This antibody Fv is modelled against a DUF4164 family protein from Pseudomonadota, and the sequence used may be only one domain of it. Every pose and every binding effect described here comes from computation, and nothing has been measured at the bench. HC is the heavy chain and LC the light chain; residues are numbered sequentially along each chain as shown.

Target: MADGNDAQRELNEITGALDVLFTLRVEFATWLEEAQSEERKEELDNVFRHVAAMEEEFQRRREAIAKQLAGG

Starting design, HC then LC: VH: QVQLVQSGAEVKKPGSSVKVSCKASGGSPNRPIVSWVRQAPGQGLEWMGGIIRPRGKTNYAQKFQGRVTITADESTSTAYMELSSLRSEDTAVYYCARVDNDNFGALAIWGQGTMVTVSS VL: DIQMTQSPSTLSASVGDRVTITCRASRDIIKELAWYQQKPGKAPKLLIYLADSLGSGVPSRFSGSGSGTEFTLTISSLQPDDFATYYCQQYLLFLSFTFGGGTKVEIK

Predicted starting complex, target first:
């Protein structure tokens, strides 16, 4: 069982990573709205979806750490 | 805690326009996405459009395209939604809502709502 | 546009019941789905984000599940405070959000 300081540090790091990923999705959403062709839209949509998938992965890690800190 | 305070209720005539404000206070100052959602009496929630701050990029639901304009004033932390050519079926409560980084695009923060009544 | 089909539209239940509400997306939205609770005269309140993550201050009797196109909100033991209308909402495409039609949970 990791102690509370180690788990809290990891939680902070994961939260920081999620902030970066969210910022990236906002930028891609902007580029998607600016796209002029269906081909460009599809390319940006694909990248956008990959960023969303990474966010989900980090959120699962964040939830696990939060459960650990609550004594689980 | 971020709070969203909207302008007061309005009564409008058909064919006119309404502009609703949504001011953010407290908490983190710049969340990037503000959405406008309306709800007619007894009906469900309907997304109208949104704006990405501070870039000012907007997008609108097809149903409202051409009638809705969403803007933001970064210096006052206030977003605006203007709906033109009002009809009686535009009678609804209009909400502003913001994305919170902790909730990954979900609308975590909602204003209190603004009732707009369109009647002759 | 991504269509969200929510069922049932109305649900009658008693305190203590297990309640299940379903939401289907017209295309794969991964887990970019939120659930909201709304009581009459009030703004919606976020319950669940990322399909299964609990919002701040939301009781643990609420849970979400699903990915891709089919999602479920579950209330494990209905309480008096839970009689409300519930909405799902996709947010995969920022600035192109869509709500489900809503599910009104009424006292039996």
């Amino acid at each position: 069982m990791a102690d509370g300081n180690d788990a809290q540090r990891e939680l902070n790091e994961i939260t920081g990573a999620l902030d970066v990923l969210f910022t990236l999705r906002v930028e891609f959403a902007t580029w998607l709205e600016e796209a002029q062709s269906e081909e460009r839209k599809e390319e940006l949509d694909n990248v956008f979806r990959h960023v969303a998938a990474m966010e989900e992965e980090f959120q699962r890690r964040r939830e696990a750490i939060a459960k650990q800190l609550a004594g689980g | 805690q971020v709070q969203l305070v909207q302008s007061g209720a309005e009564v409008k005539k058909p064919g006119s326009s309404v502009k609703v404000s949504c001011k953010a206070s407290g908490g983190s100052p710049n969340r990037p996405i503000v959405s406008w959602v309306r709800q007619a009496p007894g009906q469900g929630l309907e997304w109208m459009g949104g704006i990405i701050r501070p870039r000012g990029k907007t997008n609108y639901a097809q149903k409202f395209q051409g009638r809705v304009t969403i803007t933001a004033d970064e210096s006052t932390s206030t977003a605006y939604m203007e709906l033109s050519s009002l009809r009686s079926e535009d009678t609804a409560v209009y909400y502003c809502a913001r994305v919170d980084n902790d909730n990954f695009g979900a609308l975590a923060i909602w204003g209190q709502g603004t009732m707009v009544t369109v009647s002759s | 546009d991504i269509q969200m089909t929510q069922s049932p539209s109305t649900l009658s239940a008693s305190v203590g019941d297990r309640v299940t509400i379903t939401c289907r997306a017209s295309r794969d939205i991964i887990k970019e789905l939120a659930w909201y609770q709304q009581k009459p005269g009030k703004a919606p309140k976020l319950l669940i984000y990322l399909a299964d993550s609990l919002g701040s201050g939301v009781p643990s009797r609420f849970s979400g599940s699903g990915s891709g196109t089919e999602f479920t909100l579950t209330i494990s033991s209905l309480q008096p405070d839970d009689f409300a209308t519930y909405y799902c909402q996709q947010y995969l495409l920022f600035l192109s959000f869509t709500f489900g039609g809503g599910t009104k949970v009424e006292i039996k």

In the starting model, both chains sit on a helical surface of the target that mixes charged side chains with a few greasy ones. On the HC side, Pro32 in CDR-H1 rests on target Phe22, Arg55 in CDR-H2 forms a salt bridge with target Glu27, and Phe104 in CDR-H3 lies over target Leu18, Gln59 and Arg62. The LC contributes many charged contacts through CDR-L1: Arg27 with target Asp45, Asp28 with target Arg49, Lys31 with target Glu56, and Glu32 with target Arg25. In CDR-L3, Phe94 covers target Phe22, Arg25 and Val26, while Leu93 touches target Phe48. LC Ser53, in CDR-L2, hydrogen-bonds to target Glu63.

Each step below tests a change on the parent sequence, meaning the best design so far.

## Step 1: LC R27Y

This substitution swaps a positive side chain in CDR-L1 for a neutral aromatic one. Predicted binding is essentially unchanged, so the parent sequence stays. Arg27 has a salt bridge with target Asp45 but also sits near target Arg49, another positive charge. Tyr27 keeps a hydrogen bond to Asp45. Losing the salt bridge may be offset by removing the repulsion.

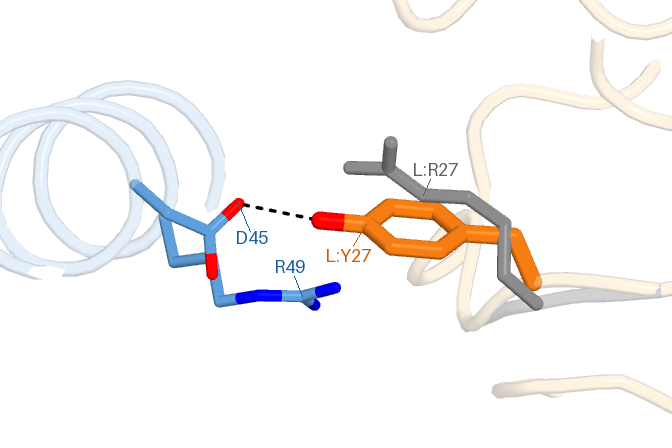
LC R27Y near target Asp45 and Arg49, with the old side chain in gray, the new one in orange and target residues in blue; the old binder is laid onto the new pose. In every panel, a dashed line is a polar contact in that particular model; only those that persist from model to model count as bonds in the text.

## Step 2: LC F94P

Here a large aromatic ring in CDR-L3 becomes a compact proline. The predicted effect is about neutral, and Phe94 is retained. Phe94 covers target Phe22, Arg25 and Val26; Pro94 leaves Phe22 but touches Arg25, Val26, Ala29 and Phe48. Nearby, LC Glu32 loses its salt bridge with target Arg25, while the LC Tyr91 backbone gains a hydrogen bond to that same arginine and HC Lys57 reaches target Thr30. Proline is still nonpolar, which probably helps it keep a greasy contact here.

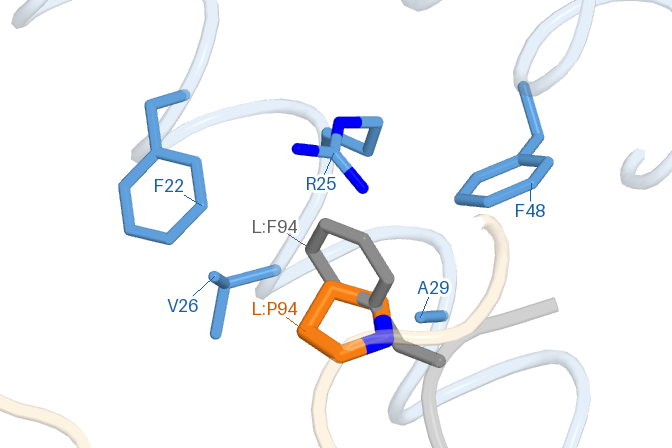
LC F94P with target Phe22, Arg25, Val26, Ala29 and Phe48.

## Step 3: LC K31R

One positive side chain replaces another in CDR-L1. There is no clear predicted gain or loss, so Lys31 remains. Both residues lie against target Glu56 and form a salt bridge with it, and both sit near the like charge of target Arg60. HC Lys57 and the HC Phe104 backbone pick up extra contacts in the new model, without a visible benefit. The likely reason for the tie is that the charge is the same.

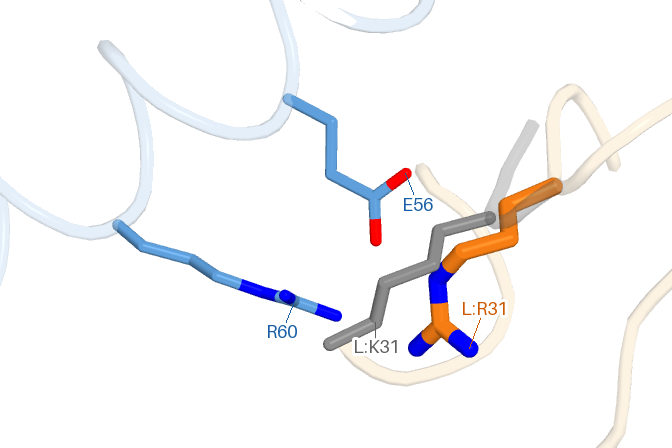
LC K31R with target Glu56 and Arg60.

## Step 4: LC D28G

This substitution strips the acidic side chain from another CDR-L1 position. Predicted binding again holds level, and the parent sequence is kept. Asp28 meets target Arg49 twice, through a side-chain salt bridge and a backbone hydrogen bond; Gly28 keeps only the backbone bond. On the other chain, HC Lys57 gains contacts with target Thr30 and Glu34, and HC Asn59 with target Glu33. Those new polar contacts may compensate for the lost salt bridge.

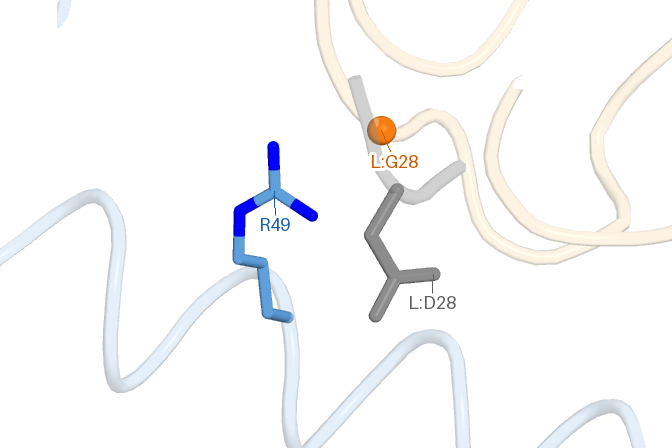
LC D28G with target Arg49.

## Step 5: LC F94Y

Position 94 in CDR-L3 now receives tyrosine, which is phenylalanine plus a hydroxyl group. Predicted binding is improved, and Tyr94 enters the parent sequence. The modelled contacts do not explain the gain: both rings lie against target Phe22, Arg25 and Val26. The hydroxyl is the only chemical difference, so its polarity beside a charged surface is the plausible source.

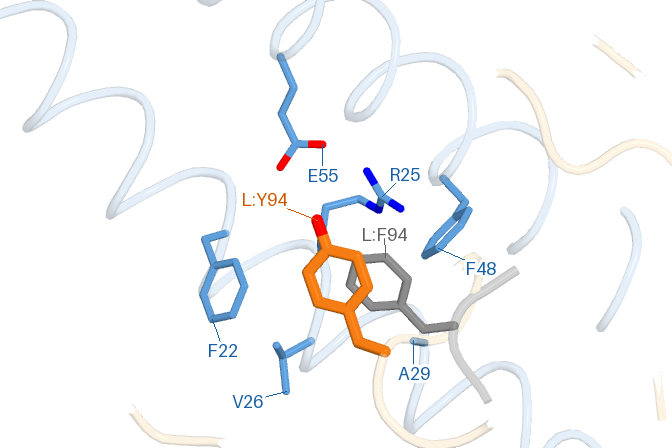
LC F94Y with target Phe22, Arg25, Val26, Ala29, Phe48 and Glu55.

## Step 6: HC I33T

A greasy CDR-H1 side chain gives way to a smaller, more polar one. Predicted binding is reduced, and Ile33 stays. Ile33 rests on target Phe22, whereas Thr33 makes no lasting contact with the target. HC Arg55 now also lies along target Glu27, and HC Asn101 hydrogen-bonds to target Asp19, but neither makes up the difference. An aromatic neighbor such as Phe22 probably prefers the nonpolar partner.

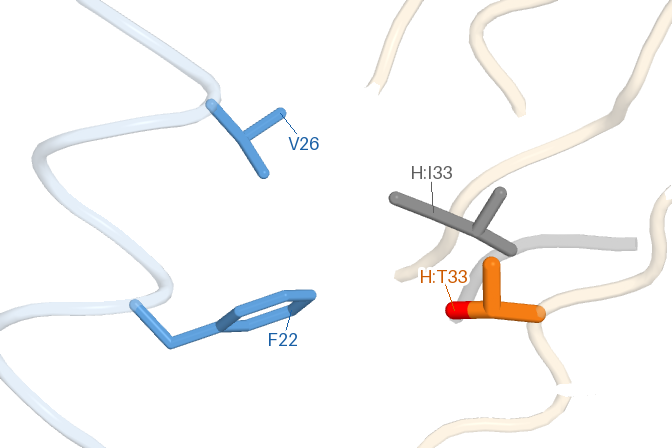
HC I33T with target Phe22 and Val26.

## Step 7: LC E32S

A long acidic side chain in CDR-L1 is replaced by a short hydroxyl-bearing one. This brings a predicted gain, and Ser32 joins the parent sequence. Glu32 forms a salt bridge with target Arg25 but sits close to target Glu55, which is also negative. Ser32 still reaches Arg25, now by a hydrogen bond. Relief from the repulsion with Glu55 may outweigh the lost salt bridge.

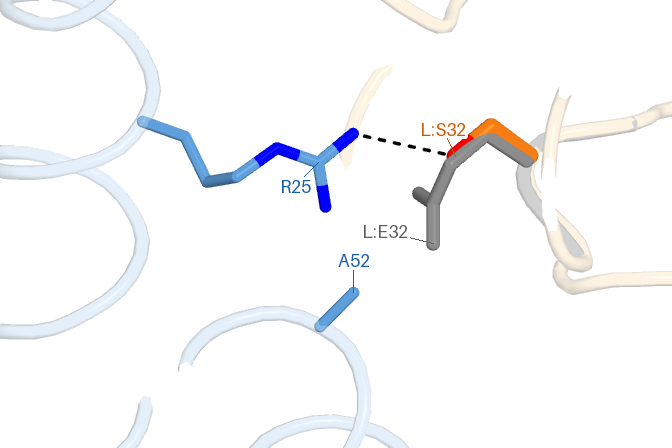
LC E32S with target Arg25 and Ala52.

## Step 8: LC S53R

This substitution places a long positive side chain in CDR-L2, where a small polar one stood. The predicted loss is large, and Ser53 is kept. Ser53 hydrogen-bonds to target Gln59 and Glu63. Arg53 forms a salt bridge with Glu63 but gives up Gln59, LC Asp52 ends up near the like charge of target Glu56, and the HC Asp102 backbone loses its hydrogen bond to target Arg62. The bulk of arginine probably disturbs the surrounding fit more than its new salt bridge repays.

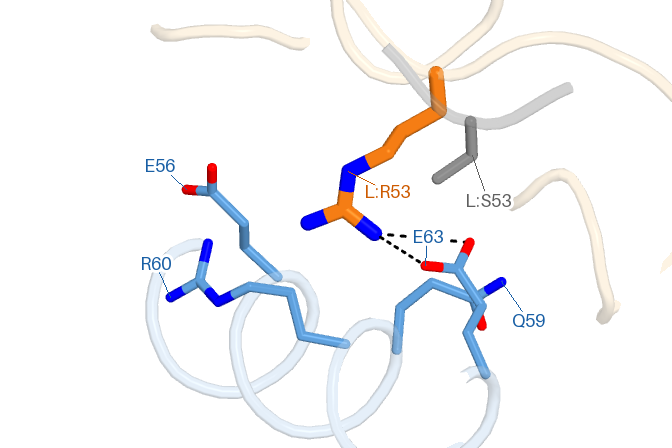
LC S53R with target Glu56, Gln59, Arg60 and Glu63.

## Step 9: HC R55L

In CDR-H2, a positive side chain becomes a nonpolar one. Predicted binding falls sharply, so Arg55 remains. Arg55 holds a salt bridge with target Glu27, and Leu55 has no stable contact to replace it. HC Lys57 also loses its salt bridge with target Glu33. On the LC, Asp52 and Ser53 both gain contacts with target Arg60, evidently not enough. Leucine cannot answer the negative charge of Glu27, which is the likeliest reason.

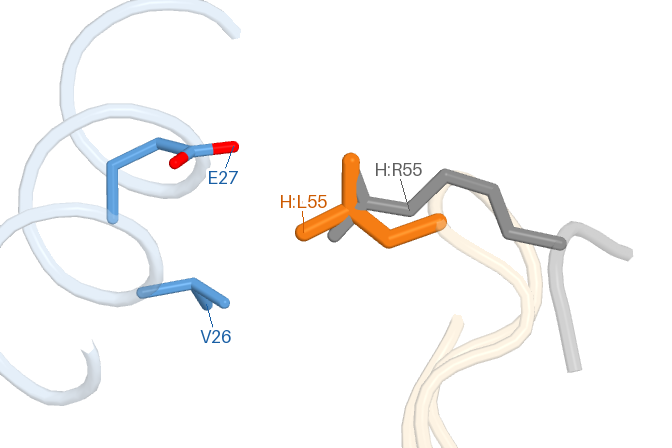
HC R55L with target Val26 and Glu27, the old binder laid onto the new pose.

## Step 10: HC P32L

A rigid proline in CDR-H1 is exchanged for a flexible, larger leucine. The result is a large predicted loss, and Pro32 stays in the parent sequence. Pro32 rests on target Phe22; Leu32 no longer does. Since leucine is just as greasy, hydrophobicity alone does not account for this, and the difference in shape and rigidity is a more likely cause.

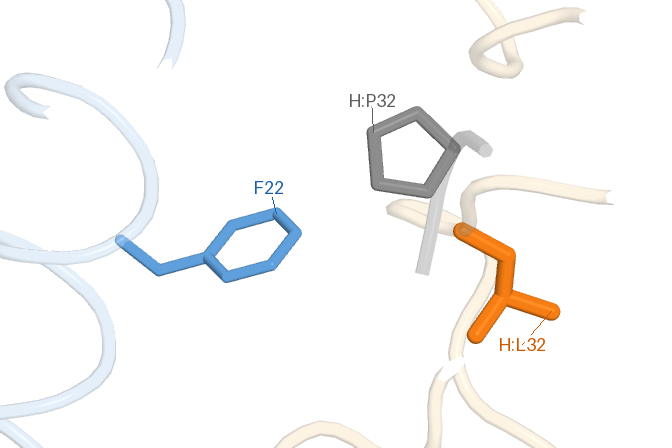
HC P32L with target Phe22.

## Step 11: HC F104P / LC I30L / LC L93S

Three substitutions arrive together, in CDR-H3, CDR-L1 and CDR-L3. Predicted binding is improved, and all three are carried forward. HC Phe104 lies against target Leu18, Glu55 and Gln59; Pro104 turns up on Phe22 instead. LC Ile30 touches target Arg49 and Ala52, while Leu30 covers Ala52, Ala53 and Glu56. LC Leu93 rests on target Phe48, but Ser93 makes only slight contact with Ala29 and Phe48.

Around them, HC Asn59 gains a hydrogen bond to target Glu33, and LC Lys31 trades its salt bridge with target Glu56 for a backbone hydrogen bond. The broader nonpolar contact of Leu30 may contribute, but the three changes were never separated, so none can claim the gain.

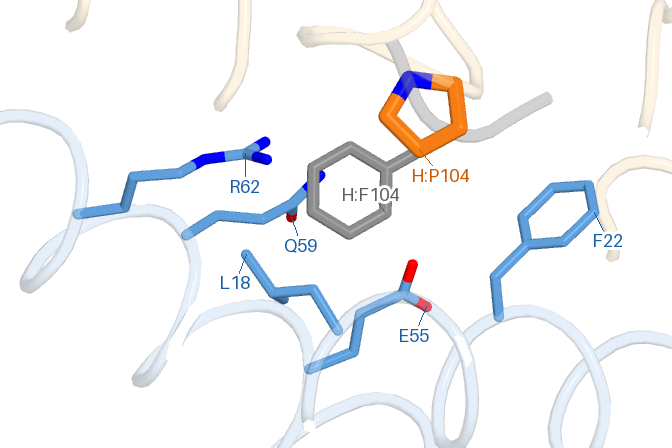
HC F104P, one of the three substitutions in this step, with target Leu18, Phe22, Glu55, Gln59 and Arg62.

## Step 12: LC Y94F

This substitution removes the hydroxyl at position 94 of CDR-L3, now in the updated background. The predicted loss is large, and Tyr94 is kept. Tyr94 touches target Phe22, Arg25 and Glu55 and hydrogen-bonds to the latter two. Phe94 spreads over Phe22, Arg25, Val26 and Phe48 but has no hydrogen bonds, and LC Ser32 loses its own bond to Arg25. More greasy contact apparently does not replace the polar contacts of the hydroxyl.

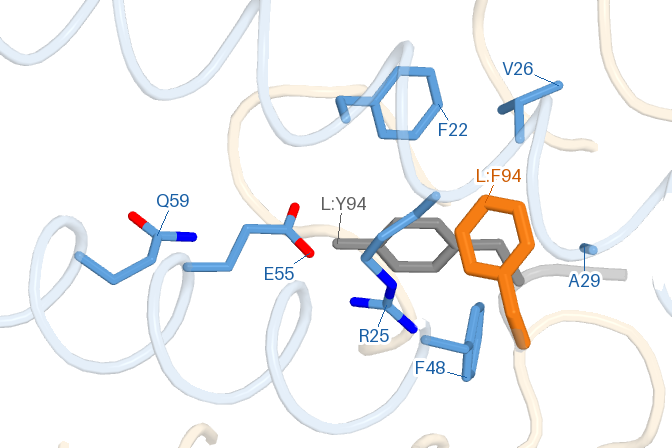
LC Y94F with target Phe22, Arg25, Val26, Ala29, Phe48, Glu55 and Gln59.

## Step 13: LC S32A

The same kind of test comes to CDR-L1, where alanine keeps serine's small size but drops its hydroxyl. Predicted binding is reduced, and Ser32 stays. Ser32 hydrogen-bonds to target Arg25 and Glu56, with a further backbone bond to Glu56; Ala32 only grazes Arg25. LC Leu30 also loses its contacts with target Ala53 and Glu56. A nonpolar methyl group is probably a poor match for this charged pair.

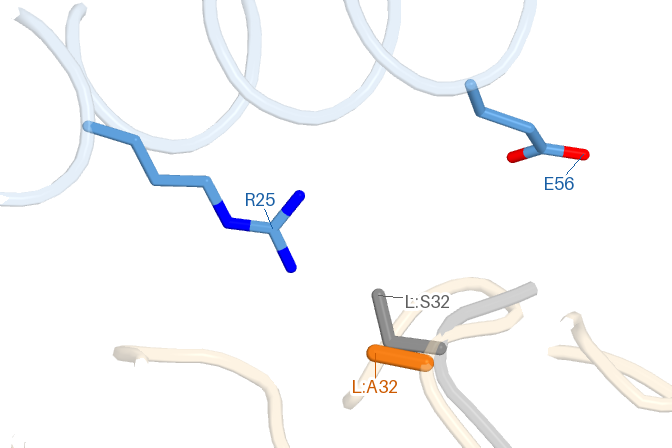
LC S32A with target Arg25 and Glu56.

## Step 14: HC I52V

A CDR-H2 side chain is trimmed slightly while staying greasy. Predicted binding is unchanged to within a small margin, and Ile52 remains. Both residues lie against target Val26, and the shifts elsewhere are minor. The two side chains are probably similar enough to serve equally well.

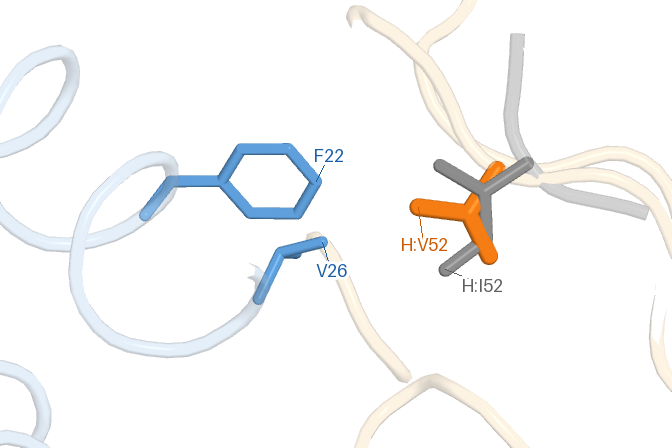
HC I52V with target Phe22 and Val26.

## Step 15: LC K31E

At position 31 of CDR-L1, the charge is now reversed from positive to negative. Predicted binding is improved, and Glu31 becomes part of the parent sequence. Lys31 has a backbone hydrogen bond to target Glu56, while its side chain sits near the like charge of target Arg60. Glu31 keeps the backbone bond and forms a salt bridge with Arg60, at the price of lying near the negative Glu56. Turning a repulsion with Arg60 into an attraction is the likely benefit.

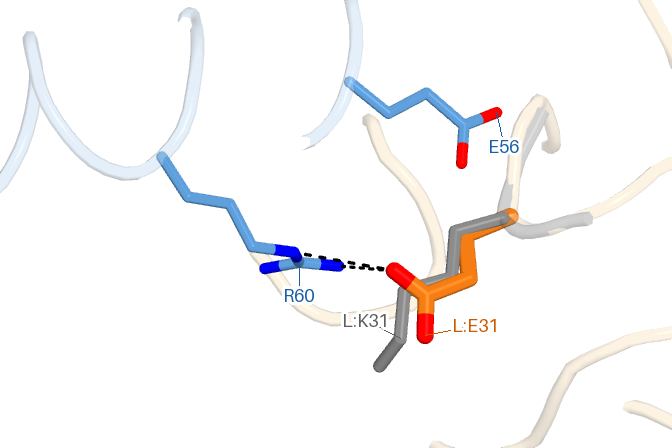
LC K31E with target Glu56 and Arg60.

## Step 16: HC N30S

This swaps one small polar residue for another in CDR-H1. It makes no real predicted difference, and Asn30 stays. Neither side chain has a lasting contact with the target, so there is probably little here for the change to affect.

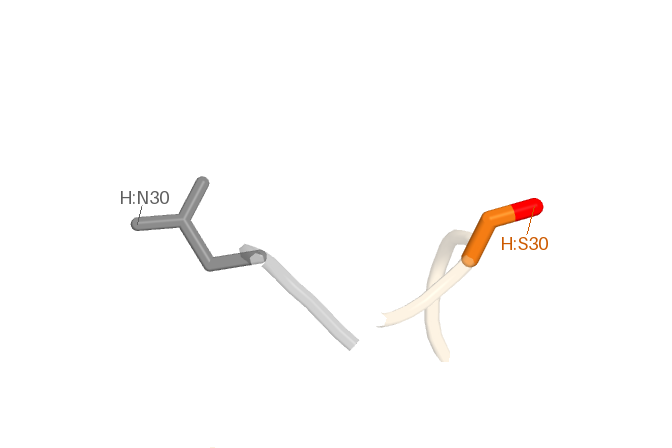
HC N30S, with the old binder laid onto the new pose and no target residue close enough to be drawn.

## Step 17: HC T58I

A polar CDR-H2 residue becomes a greasy one. Predicted binding stays level, and Thr58 is retained. Neither Thr58 nor Ile58 settles against the target, so the added hydrophobic surface probably has nothing to meet.

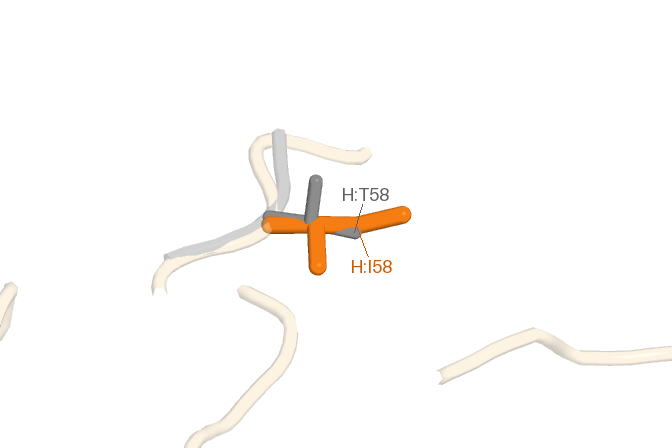
HC T58I, with no target residue close enough to be drawn.

## Step 18: LC L92G

This substitution deletes a greasy side chain in CDR-L3. Predicted binding drops heavily, and Leu92 stays. Leu92 lies against target Phe48 and has a backbone hydrogen bond to target Arg25. Gly92 keeps the backbone bond but loses Phe48, and the LC Asp28 backbone bond to target Arg49 disappears too. The missing nonpolar contact is the simplest explanation.

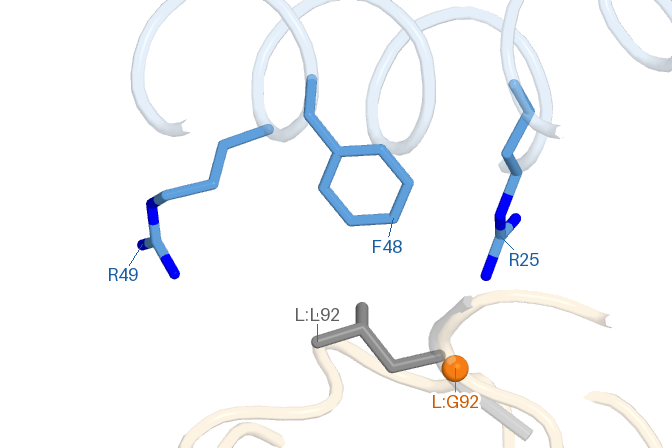
LC L92G with target Arg25, Phe48 and Arg49.

## The final design

The best design is the parent sequence from step 15. It differs from the start by HC F104P and LC I30L/K31E/S93 in place of Leu93/E32S/F94Y, and its predicted gain over the start is large, with a confident modelled interface.

Final design, HC then LC: VH: QVQLVQSGAEVKKPGSSVKVSCKASGGSPNRPIVSWVRQAPGQGLEWMGGIIRPRGKTNYAQKFQGRVTITADESTSTAYMELSSLRSEDTAVYYCARVDNDNPGALAIWGQGTMVTVSS VL: DIQMTQSPSTLSASVGDRVTITCRASRDILESLAWYQQKPGKAPKLLIYLADSLGSGVPSRFSGSGSGTEFTLTISSLQPDDFATYYCQQYLSYLSFTFGGGTKVEIK

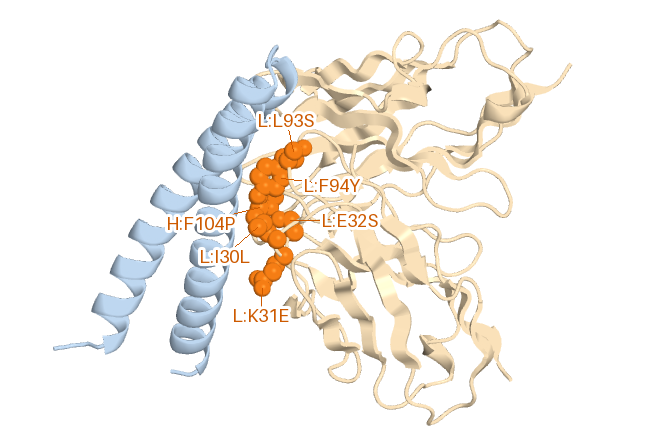
The whole final complex, with the target in pale blue, the binder in pale orange and the side chains that differ from the start as orange spheres.

## What this target wants from a binder

The predictions favor a greasy HC patch against target Phe22 and Val26. Position 33 wants isoleucine rather than threonine, position 52 accepts isoleucine or valine, and position 32 favors proline over leucine. Beside that patch, HC position 55 needs a positive charge for target Glu27.

On the LC, position 94 wants an aromatic ring with a hydroxyl: tyrosine beats phenylalanine in both backgrounds tested. Position 32 favors a small hydroxyl side chain near target Arg25 and Glu56, with both glutamate and alanine predicted weaker. Position 31 favors a negative charge facing target Arg60, position 92 needs leucine's bulk against target Phe48, and position 53 should stay small and polar.

Some positions look forgiving. LC 27 and 28 tolerate the changes tried in the starting background, and HC 30 and 58 do not touch the target. The value of HC Pro104, LC Leu30 and LC Ser93 remains shared, since they were only tested together.

What to avoid is losing the nonpolar contacts at HC 33 or LC 92, removing the charge at HC 55, or forcing a long side chain into LC 53. A new salt bridge does not guarantee a predicted gain if it disrupts its neighbors.